# Mutating a minibinder against a Brucella ArsR/SmtB transcription factor

Our target is an ArsR/SmtB family transcription factor from Brucella.

Target sequence: MKHYVPNRPIINELSQKLNALANPNRLSIIAHLNNGEMTVGTLADAVGLGQSALSQHLLKMKIIGLVQARKKGQLRFYSLTDELSNSLIGSAVVSELKRRHTIR

Starting binder: DRYIRFTVRIDDDTRIRYRFYITRNGDGTYRLRIYVTITTGDTTTTRGVSYTITGEEADEFFDFVLDIAEDNDDDFEVVD

Computed backbone of the complex, before any changes:
């Protein structure tokens, strides 16, 4: 079996994670969400983005499983999933960012 | 041997440097080594991972990472 991009999990997984982890805005989102879940409004202020631009980043990250959302009333809270911790390149980035900011 | 390095800045104090090495093994496969270096202020820490991949995977991944580096770092480095 060799002509199936979905069946090359190591390169496909690395590419998806690198695409997410090479963007400064998405790295900033990850750094803030390491401290716990945040609403879209609070996160937009923290990373210095408009809410529309933040939502586009969060959608991309949600599609590949990096973040999850929960609703409470009309508020939407985002948090990191375990997907970054379970990936080799993602765990390296998250672990190091967390080490430097664990004194929350 | 092939190499790409690029840096992504999160803020004035923190940056992440990615380095990718692709070298040919004696059996015709390739070794992909990835180093992630995070610098905050004066403190620098590096973690590395490696994989054995095919030549087709190496070519595909190298081209992909080059595109990412070009998009995110005006000073990226490539050796082909």
């Amino acid at each position: 079996m060799k002509h199936y991009v979905p069946n090359r999990p190591i390169i496909n997984e690395l590419s998806q994670k690198l695409n997410a982890l090479a963007n400064p805005n998405r790295l900033s989102i990850i750094a803030h969400l390491n401290n716990g879940e945040m609403t879209v409004g609070t996160l937009a202020d923290a990373v210095g983005l408009g809410q529309s631009a933040l939502s586009q980043h969060l959608l991309k990250m949600k599609i590949i499983g990096l973040v999850q959302a929960r609703k409470k009333g009309q508020l939407r809270f985002y948090s990191l999933t375990d997907e970054l911790s379970n990936s080799l390149i993602g765990s390296a980035v998250v672990s190091e960012l967390k080490r430097r900011h664990t004194i929350r | 041997d092939r190499y790409i390095r690029f840096t992504v800045r999160i803020d004035d104090d923190t940056r992440i440097r990615y380095r990718f090495y692709i070298t040919r093994n004696g059996d015709g496969t390739y070794r992909l080594r990835i180093y992630v270096t995070i610098t905050t202020g004066d403190t620098t820490t590096t973690r590395g991972v490696s994989y054995t991949i095919t030549g087709e995977e190496a070519d595909e991944f190298f081209d992909f990472v080059l595109d990412i580096a070009e998009d995110n770092d005006d000073d990226f480095e490539v050796v082909d």

All the structures and binding effects we discuss are computed, and none is measured.

1. We begin with Ile10→Ala/Arg47→Gln. On the binder's sheet, Ile10 rests against the target's Leu27 and Ser28, and Arg47 against its Ala92. Once these mutations are in the sequence, predicted affinity is lower. The variant has no reliable placement on the target, so we cannot read its contacts. Shortening either side chain may cost packing, and we keep the starting binder as the working design.

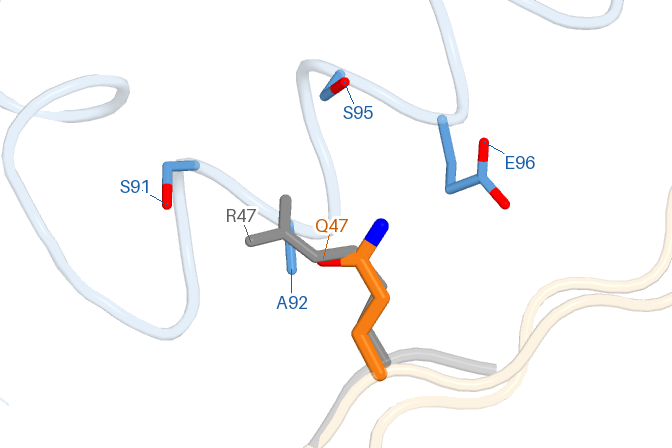
Arg47→Gln near the target's Ser91, Ala92, Ser95 and Glu96, with the old side chain gray, the new one orange and target residues blue. These views use one predicted model apiece and draw its polar contacts as dashes; the description keeps to bonds found in a majority of the models.

2. Next is Phe6→Tyr/Phe20→Leu. Phe6 touches the target's Ala22, and Phe20 its Leu18. Here's the takeaway: predicted binding deteriorates. Again the complex is too uncertain to inspect. An added hydroxyl or a lost ring could each suit these nonpolar partners poorly.

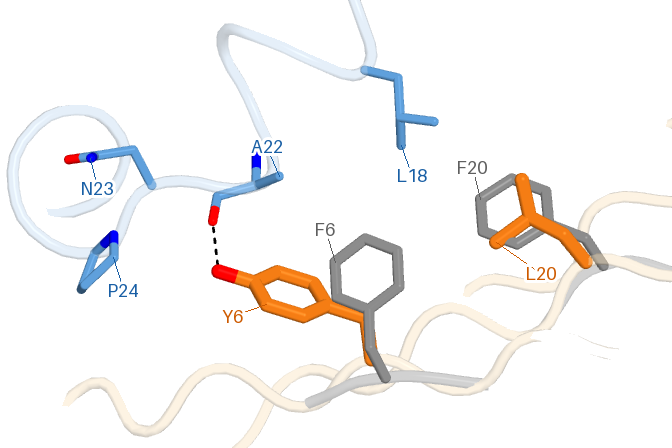
Phe6→Tyr/Phe20→Leu with the target's Leu18, Ala22, Asn23 and Pro24.

3. On the binder's helix, we try Phe61→Tyr/Asn72→Leu. Phe61 lies against the target's Ile11 and Leu14, and Asn72 against its Ala22. In this variant, the binder's modelled hold on the target is much weaker. No trustworthy arrangement emerges. Burying a hydroxyl among hydrophobic residues may be costly, though Leu72 could also be responsible.

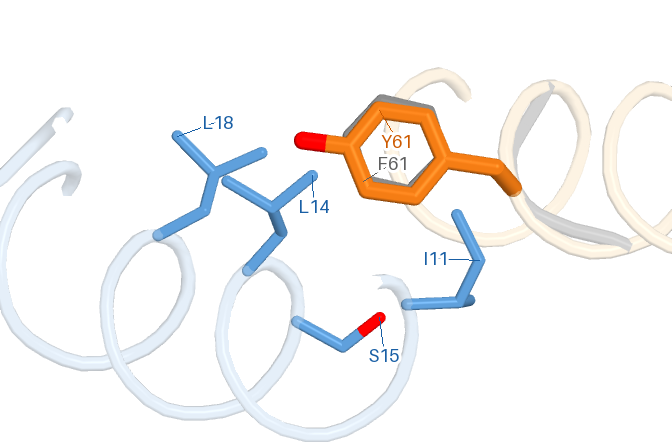
Phe61→Tyr, overlaid on the earlier design's pose, with the target's Ile11, Leu14, Ser15 and Leu18.

4. Now take Ile38→Val/Ile68→Thr. Ile38 contacts the target's Glu96 and Arg100, hydrogen bonding to the latter through its backbone, while Ile68 touches the target's Asn19. With both mutations in place, expected affinity is higher, and this becomes the working design. Val38 keeps Glu96, and Thr68 only grazes the target's Leu18 and Ala22. Arg100 trades its hydrogen bonds to binder positions 38, 40 and 45 for a salt bridge with the binder's Asp11 and a hydrogen bond with its Thr14. That rearrangement may help, but neither mutation is tested alone.

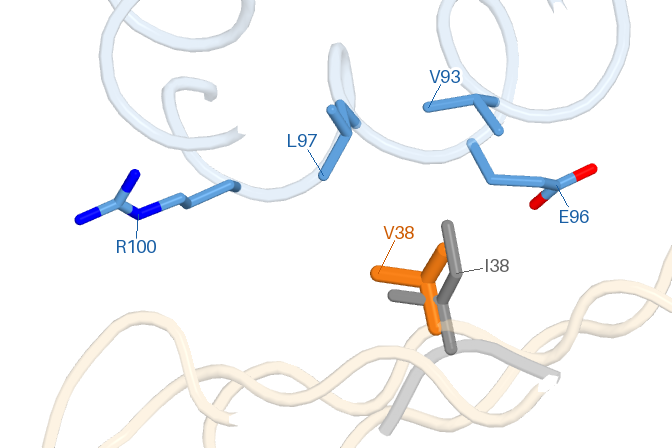
Ile38→Val beside the target's Val93, Glu96, Leu97 and Arg100.

5. Consider Arg47→Ala/Phe64→Tyr. Arg47 now hydrogen bonds to the target's Ser95 as well as touching Ala92, and Phe64 covers the target's Ser15, Leu18 and Asn19. The takeaway is that computed binding deteriorates sharply. Tyr64 adds hydrogen bonds to Asn19 and the Ser15 backbone, but Ala47 cannot reach Ser95, and the binder's Asp11 and Thr14 release the target's Arg100. Hydrogen bonds on an exposed surface compete with water, so the new ones may not repay those losses.

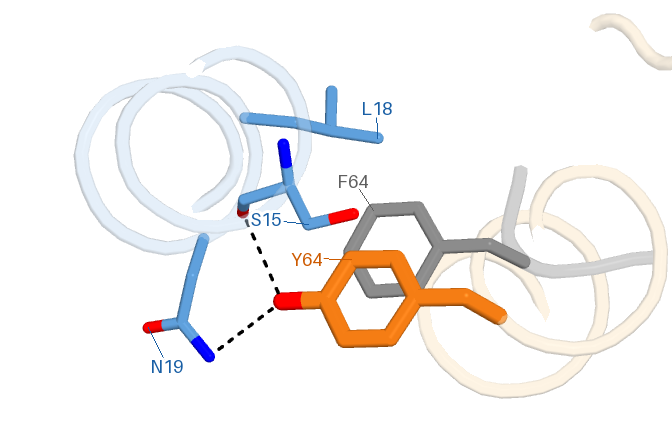
Phe64→Tyr with the target's Ser15, Leu18 and Asn19.

6. Ile34→Ser/Arg47→Ser changes the same arginine, along with an isoleucine seated on the target's Leu14 and Ile89. Here the binder's predicted hold is far weaker. Ser47 finds a hydrogen bond to the target's Glu96, but Ser34 makes no lasting contact, and the binder's Asp11 and Thr14 again lose the target's Arg100. A small polar residue at 34 probably leaves hydrophobic surface poorly covered.

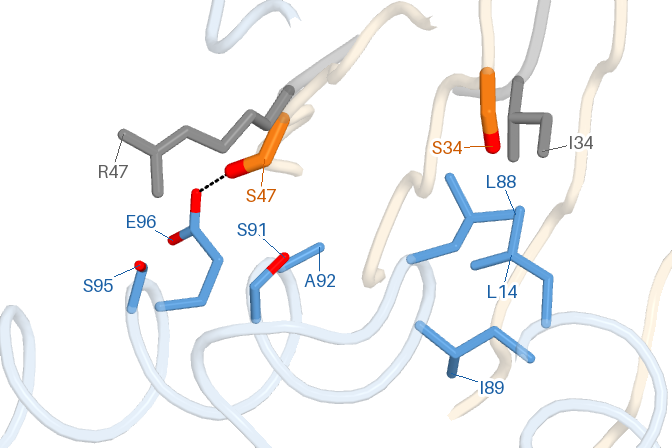
Ile34→Ser/Arg47→Ser with the target's Leu14, Ile89, Ala92, Ser95 and Glu96.

7. We turn to Thr14→Phe/Thr68→Ile, which restores the original residue at 68. Thr14 hydrogen bonds to the target's Arg100, and Thr68 just brushes its Leu18 and Ala22. Once these are in the sequence, modelled affinity is higher, and we carry both forward. Phe14 meets the target's Ala31 and Ile68 its Leu18, while the binder's Tyr18 gains the target's Ile89, and its Ile34 and Val36 gain Leu88. The salt bridge to Arg100 disappears, so broader nonpolar packing seems to outweigh it.

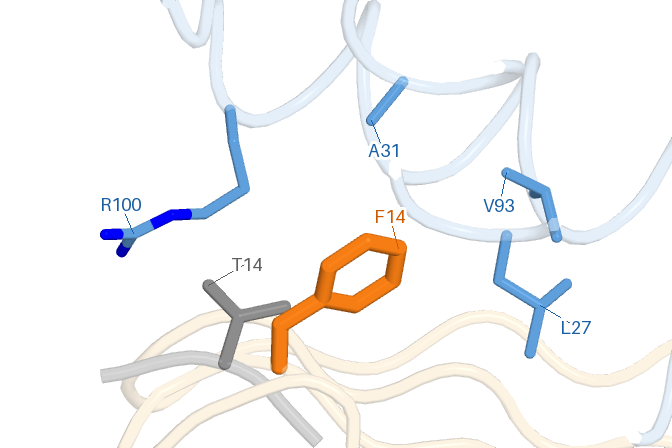
Thr14→Phe with the target's Leu27, Ala31, Val93 and Arg100.

8. Tyr18→Glu/Val36→Ala takes us to the middle of the sheet. Tyr18 packs against the target's Leu18 and Ile89 and hydrogen bonds to its Leu21 backbone, while Val36 sits on its Leu88, Ile89 and Ala92. Here's the takeaway: predicted binding deteriorates badly. The variant finds no dependable binding position. Putting a charge into a hydrophobic patch while trimming nearby packing is a plausible cause.

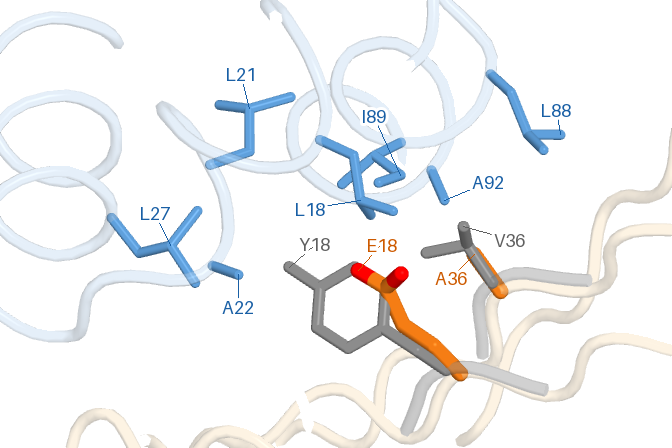
Tyr18→Glu/Val36→Ala with the target's Leu18, Leu21, Leu88, Ile89 and Ala92.

9. In Gly48→Asp/Ile68→Met, we replace a glycine that skims the target's Leu88 and an isoleucine resting on its Leu18. The binder's computed hold is much weaker. Asp48 still only skims Leu88, and Met68 reaches both Leu18 and the target's Ala22, so the contacts don't explain the drop. Aspartate's poor fit to β-strands might contribute.

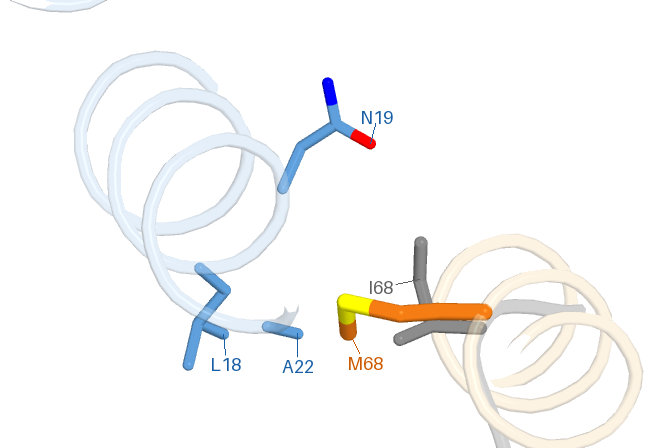
Ile68→Met near the target's Leu18, Asn19 and Ala22.

10. Next comes Leu32→Ile/Thr45→His. Leu32 lightly touches the target's Ile11 and Leu14, while Thr45 hydrogen bonds to its Glu96 and Arg99. With this pair in the sequence, expected affinity is lower. Ile32 only brushes Ile11. His45 still bonds to Arg99 but no longer to Glu96, and the binder's Thr40 and Thr44 lose backbone hydrogen bonds to those target residues. The bulkier ring may disturb this polar network.

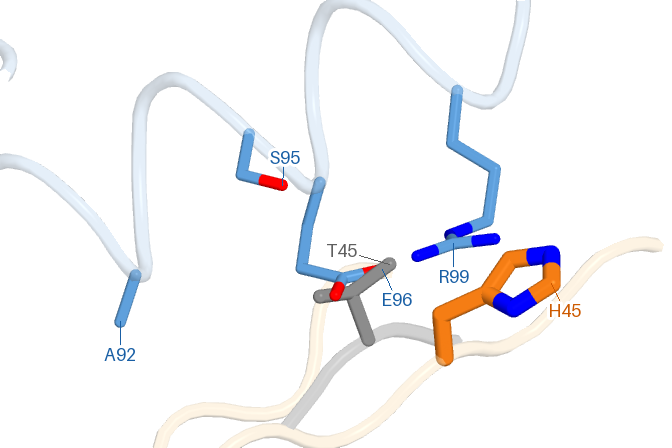
Thr45→His with the target's Ala92, Ser95, Glu96 and Arg99.

11. Leu32→Ile/Ile53→Val pairs the same change at 32 with one at Ile53, which has only slight contact with the target's Ile11. The takeaway here is that modelled binding deteriorates. Ile32 again drifts from the target's Leu14, although Val53 settles against its Arg8 and Ile11. The shared Leu32→Ile is a suspect, but we never see it alone.

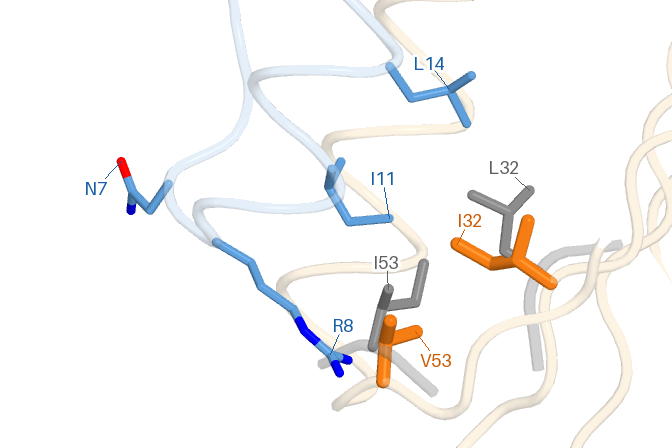
Leu32→Ile/Ile53→Val with the target's Asn7, Arg8, Ile11 and Leu14.

12. Phe6→Ile/Phe61→His revisits the rings that lie on the target's Ala22 and on its Ile11 and Leu14, respectively. In this variant, the predicted hold is far weaker. We get no credible complex. Both tyrosine and histidine add polarity at 61, which suggests a preference for a nonpolar ring, though each comes with another mutation.

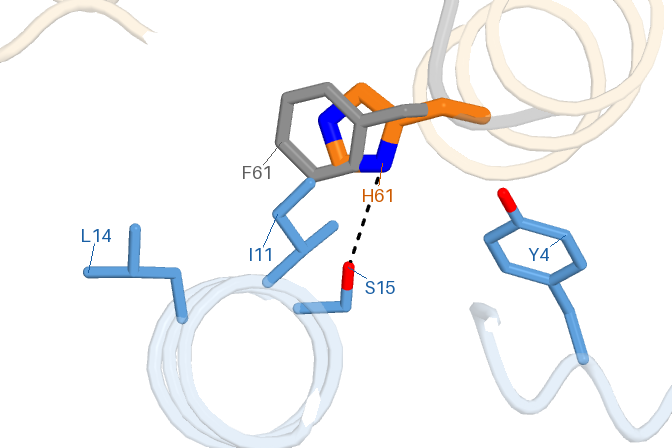
Phe61→His with the target's Tyr4, Ile11, Leu14 and Ser15.

13. Now we try Ile10→Val/Gly48→Ser. Ile10 contacts the target's Leu27 and Ser28, and Gly48 is at the fringe of its Leu88. Once both are in, computed affinity is higher, giving us a new working design. Both positions keep their partners, and the binder's Phe14 leaves the target's Ala31, so contacts offer little explanation. Serine may steady the strand better than glycine, while valine preserves packing that alanine may have lacked.

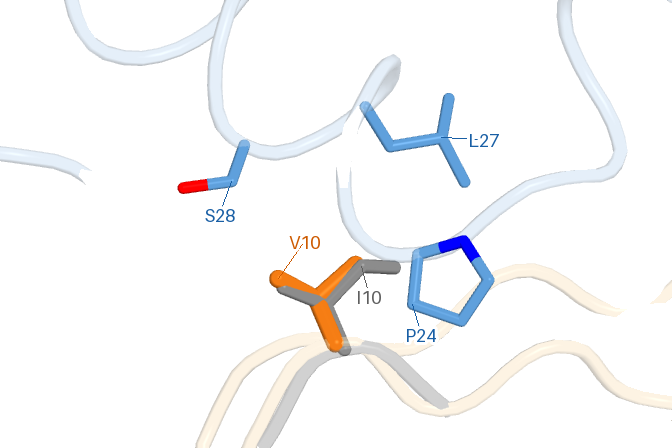
Ile10→Val against the target's Pro24, Leu27 and Ser28.

14. Phe14→Asp/Val38→Lys introduces charges. Phe14 now rests on the target's Leu27, and Val38 on its Ala92, Val93 and Glu96. Here's the takeaway: expected binding deteriorates greatly. Asp14 forms a salt bridge with the target's Arg100, and Lys38 hydrogen bonds to the Glu96 backbone. However, the binder shifts, and its Tyr18, Ile34 and Val36 lose packing on the target's Leu88 and Ile89. The new polar contacts apparently cannot replace that hydrophobic fit.

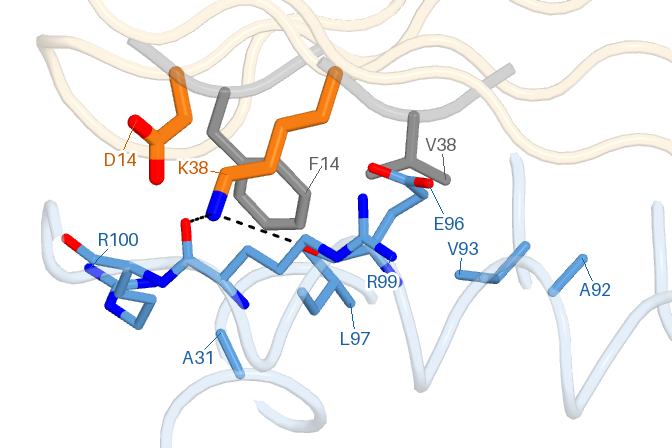
Phe14→Asp/Val38→Lys with the target's Ala92, Val93, Glu96 and Arg100.

15. Take Tyr18→Ala/Gly41→Ala. Tyr18 spans the target's Leu18, Ala22 and Ile89 and bonds to its Leu21 backbone, while Gly41, in a loop, grazes its Arg100. The binder's modelled hold is much weaker. Its position on the target is unresolved. Alanine adds no charge, so losing the tyrosine's bulk and hydrogen bond could explain both variants at 18, though the loop may also need its glycine.

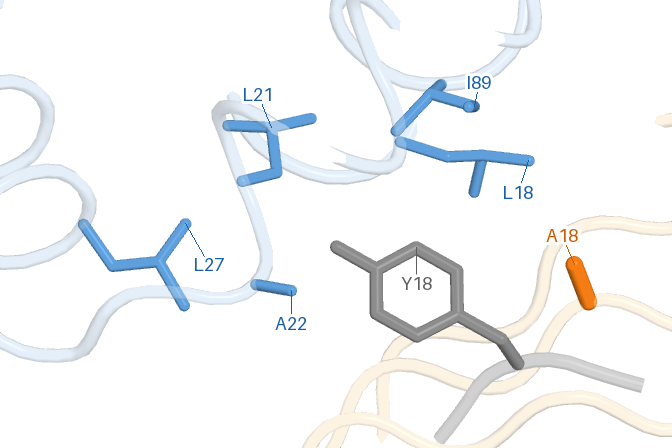
Tyr18→Ala with the target's Leu18, Leu21, Ala22, Leu27 and Ile89.

16. We move to Asp13→Glu/Val49→Ala. Asp13 is a loop residue with no persistent target contact, and Val49 leans on the target's Leu88. With these in the sequence, predicted affinity is higher, and both join the working design. Glu13 stays clear of the target, and Ala49 still touches Leu88. The binder's Val36 gains the target's Ala92, and its Glu57 packs against the target's Arg8 as its Glu56 loses a salt bridge there. A smaller residue at 49 may let the sheet sit closer.

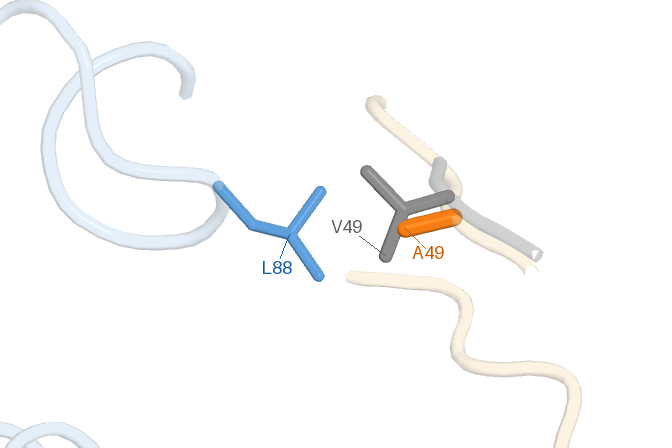
Val49→Ala beside the target's Leu88.

17. Phe14→Leu/Thr54→Ile changes the ring on the target's Leu27 and a loop threonine that makes no stable target contact. The takeaway is that computed binding deteriorates. Leu14 only brushes the target's Leu27 and Ala31, Ile54 remains out of contact, and the binder's Glu57 stops packing against the target's Arg8. Leucine may lack the reach of phenylalanine.

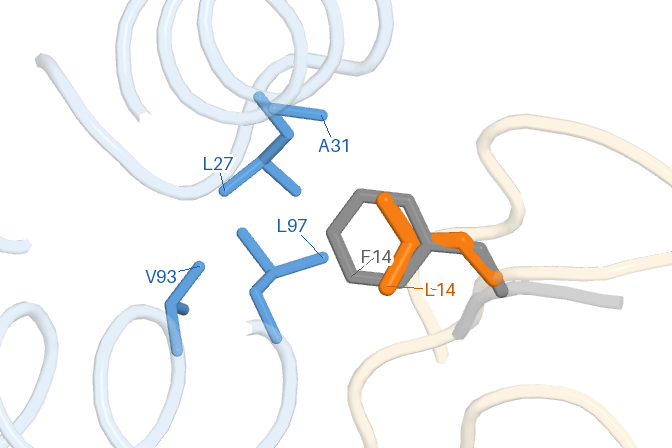
Phe14→Leu with the target's Leu27, Ala31, Val93 and Leu97.

18. Val36→Leu/Val65→Phe enlarges both side chains. Val36 fits against the target's Leu88, Ile89 and Ala92, while Val65 hardly reaches its Leu18. In this variant, the expected hold is far weaker. Phe65 does pack against Leu18, but Leu36 loses Ala92. Hydrogen bonds involving the binder's Thr40 and the target's Glu96, and the binder's Glu57 and the target's Arg8, also go. The extra bulk may wedge the surfaces apart.

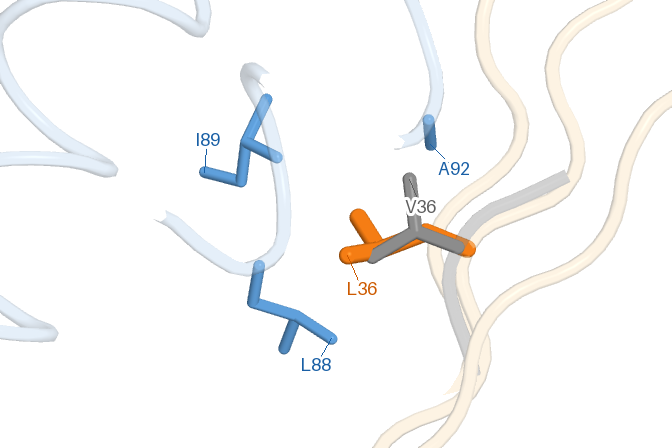
Val36→Leu with the target's Leu88, Ile89 and Ala92.

19. In Phe14→Lys/Tyr51→His, we replace the ring on the target's Leu27 and a tyrosine covering its Ile10 and Leu14. Once these are in, predicted affinity is much lower. Lys14 touches the target's Leu97 but brings a positive charge near its Arg100, and His51 keeps only Ile10. The binder's Thr40, Thr43 and Thr44 also lose hydrogen bonds around the target's Glu96 and Arg99. Repulsion and reduced packing probably both contribute.

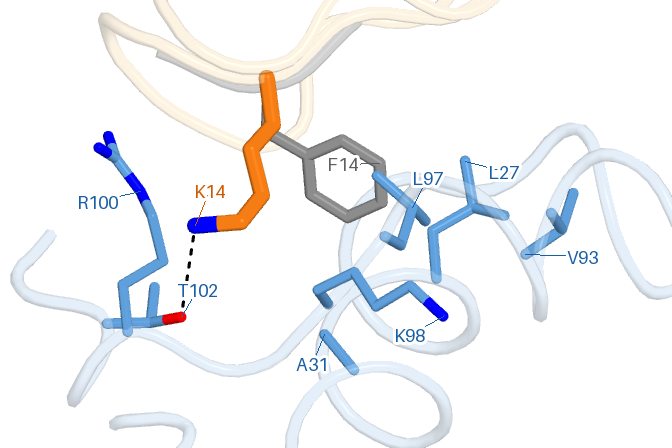
Phe14→Lys with the target's Leu27, Ala31, Leu97 and Arg100.

The best design is therefore variant 16, carrying Ile10→Val/Asp13→Glu/Thr14→Phe/Ile38→Val/Gly48→Ser/Val49→Ala. It is predicted to bind far better than the starting binder, with a confidently modelled interface.

Final binder: DRYIRFTVRVDDEFRIRYRFYITRNGDGTYRLRIYVTVTTGDTTTTRSASYTITGEEADEFFDFVLDIAEDNDDDFEVVD

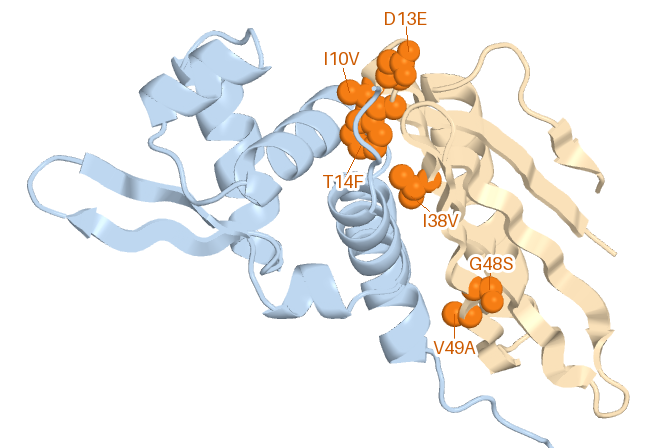
The final complex, with the target pale blue, the binder pale orange and side chains that differ from the start as orange spheres.

So what does this target want? Because mutations come in pairs, our residue preferences are inferences, but the predictions favor a closely fitted hydrophobic center. The binder's Tyr18 covers the target's Leu18 and Ile89 while hydrogen bonding to the Leu21 backbone. Nonpolar rings at binder positions 6, 20, 61 and 64 cover the target's helical surface from Ile11 to Ala22, and Tyr51 covers its Ile10 and Leu14. Near the target's Leu27, the predictions favor valine at binder position 10 and phenylalanine at 14. Along its Leu88 to Val93, they favor compact hydrophobic side chains: the binder's Ile34, Val36, Val38 and Ala49.

At the edge, they favor keeping the binder's threonines at 40 and 43 to 45, which hydrogen bond around the target's Glu96 and Arg99, and its Arg47, which reaches the target's Ser95. They disfavor polar or charged replacements in the center, extra bulk around binder positions 36 and 65, and giving up hydrophobic packing for a salt bridge to the target's Arg100.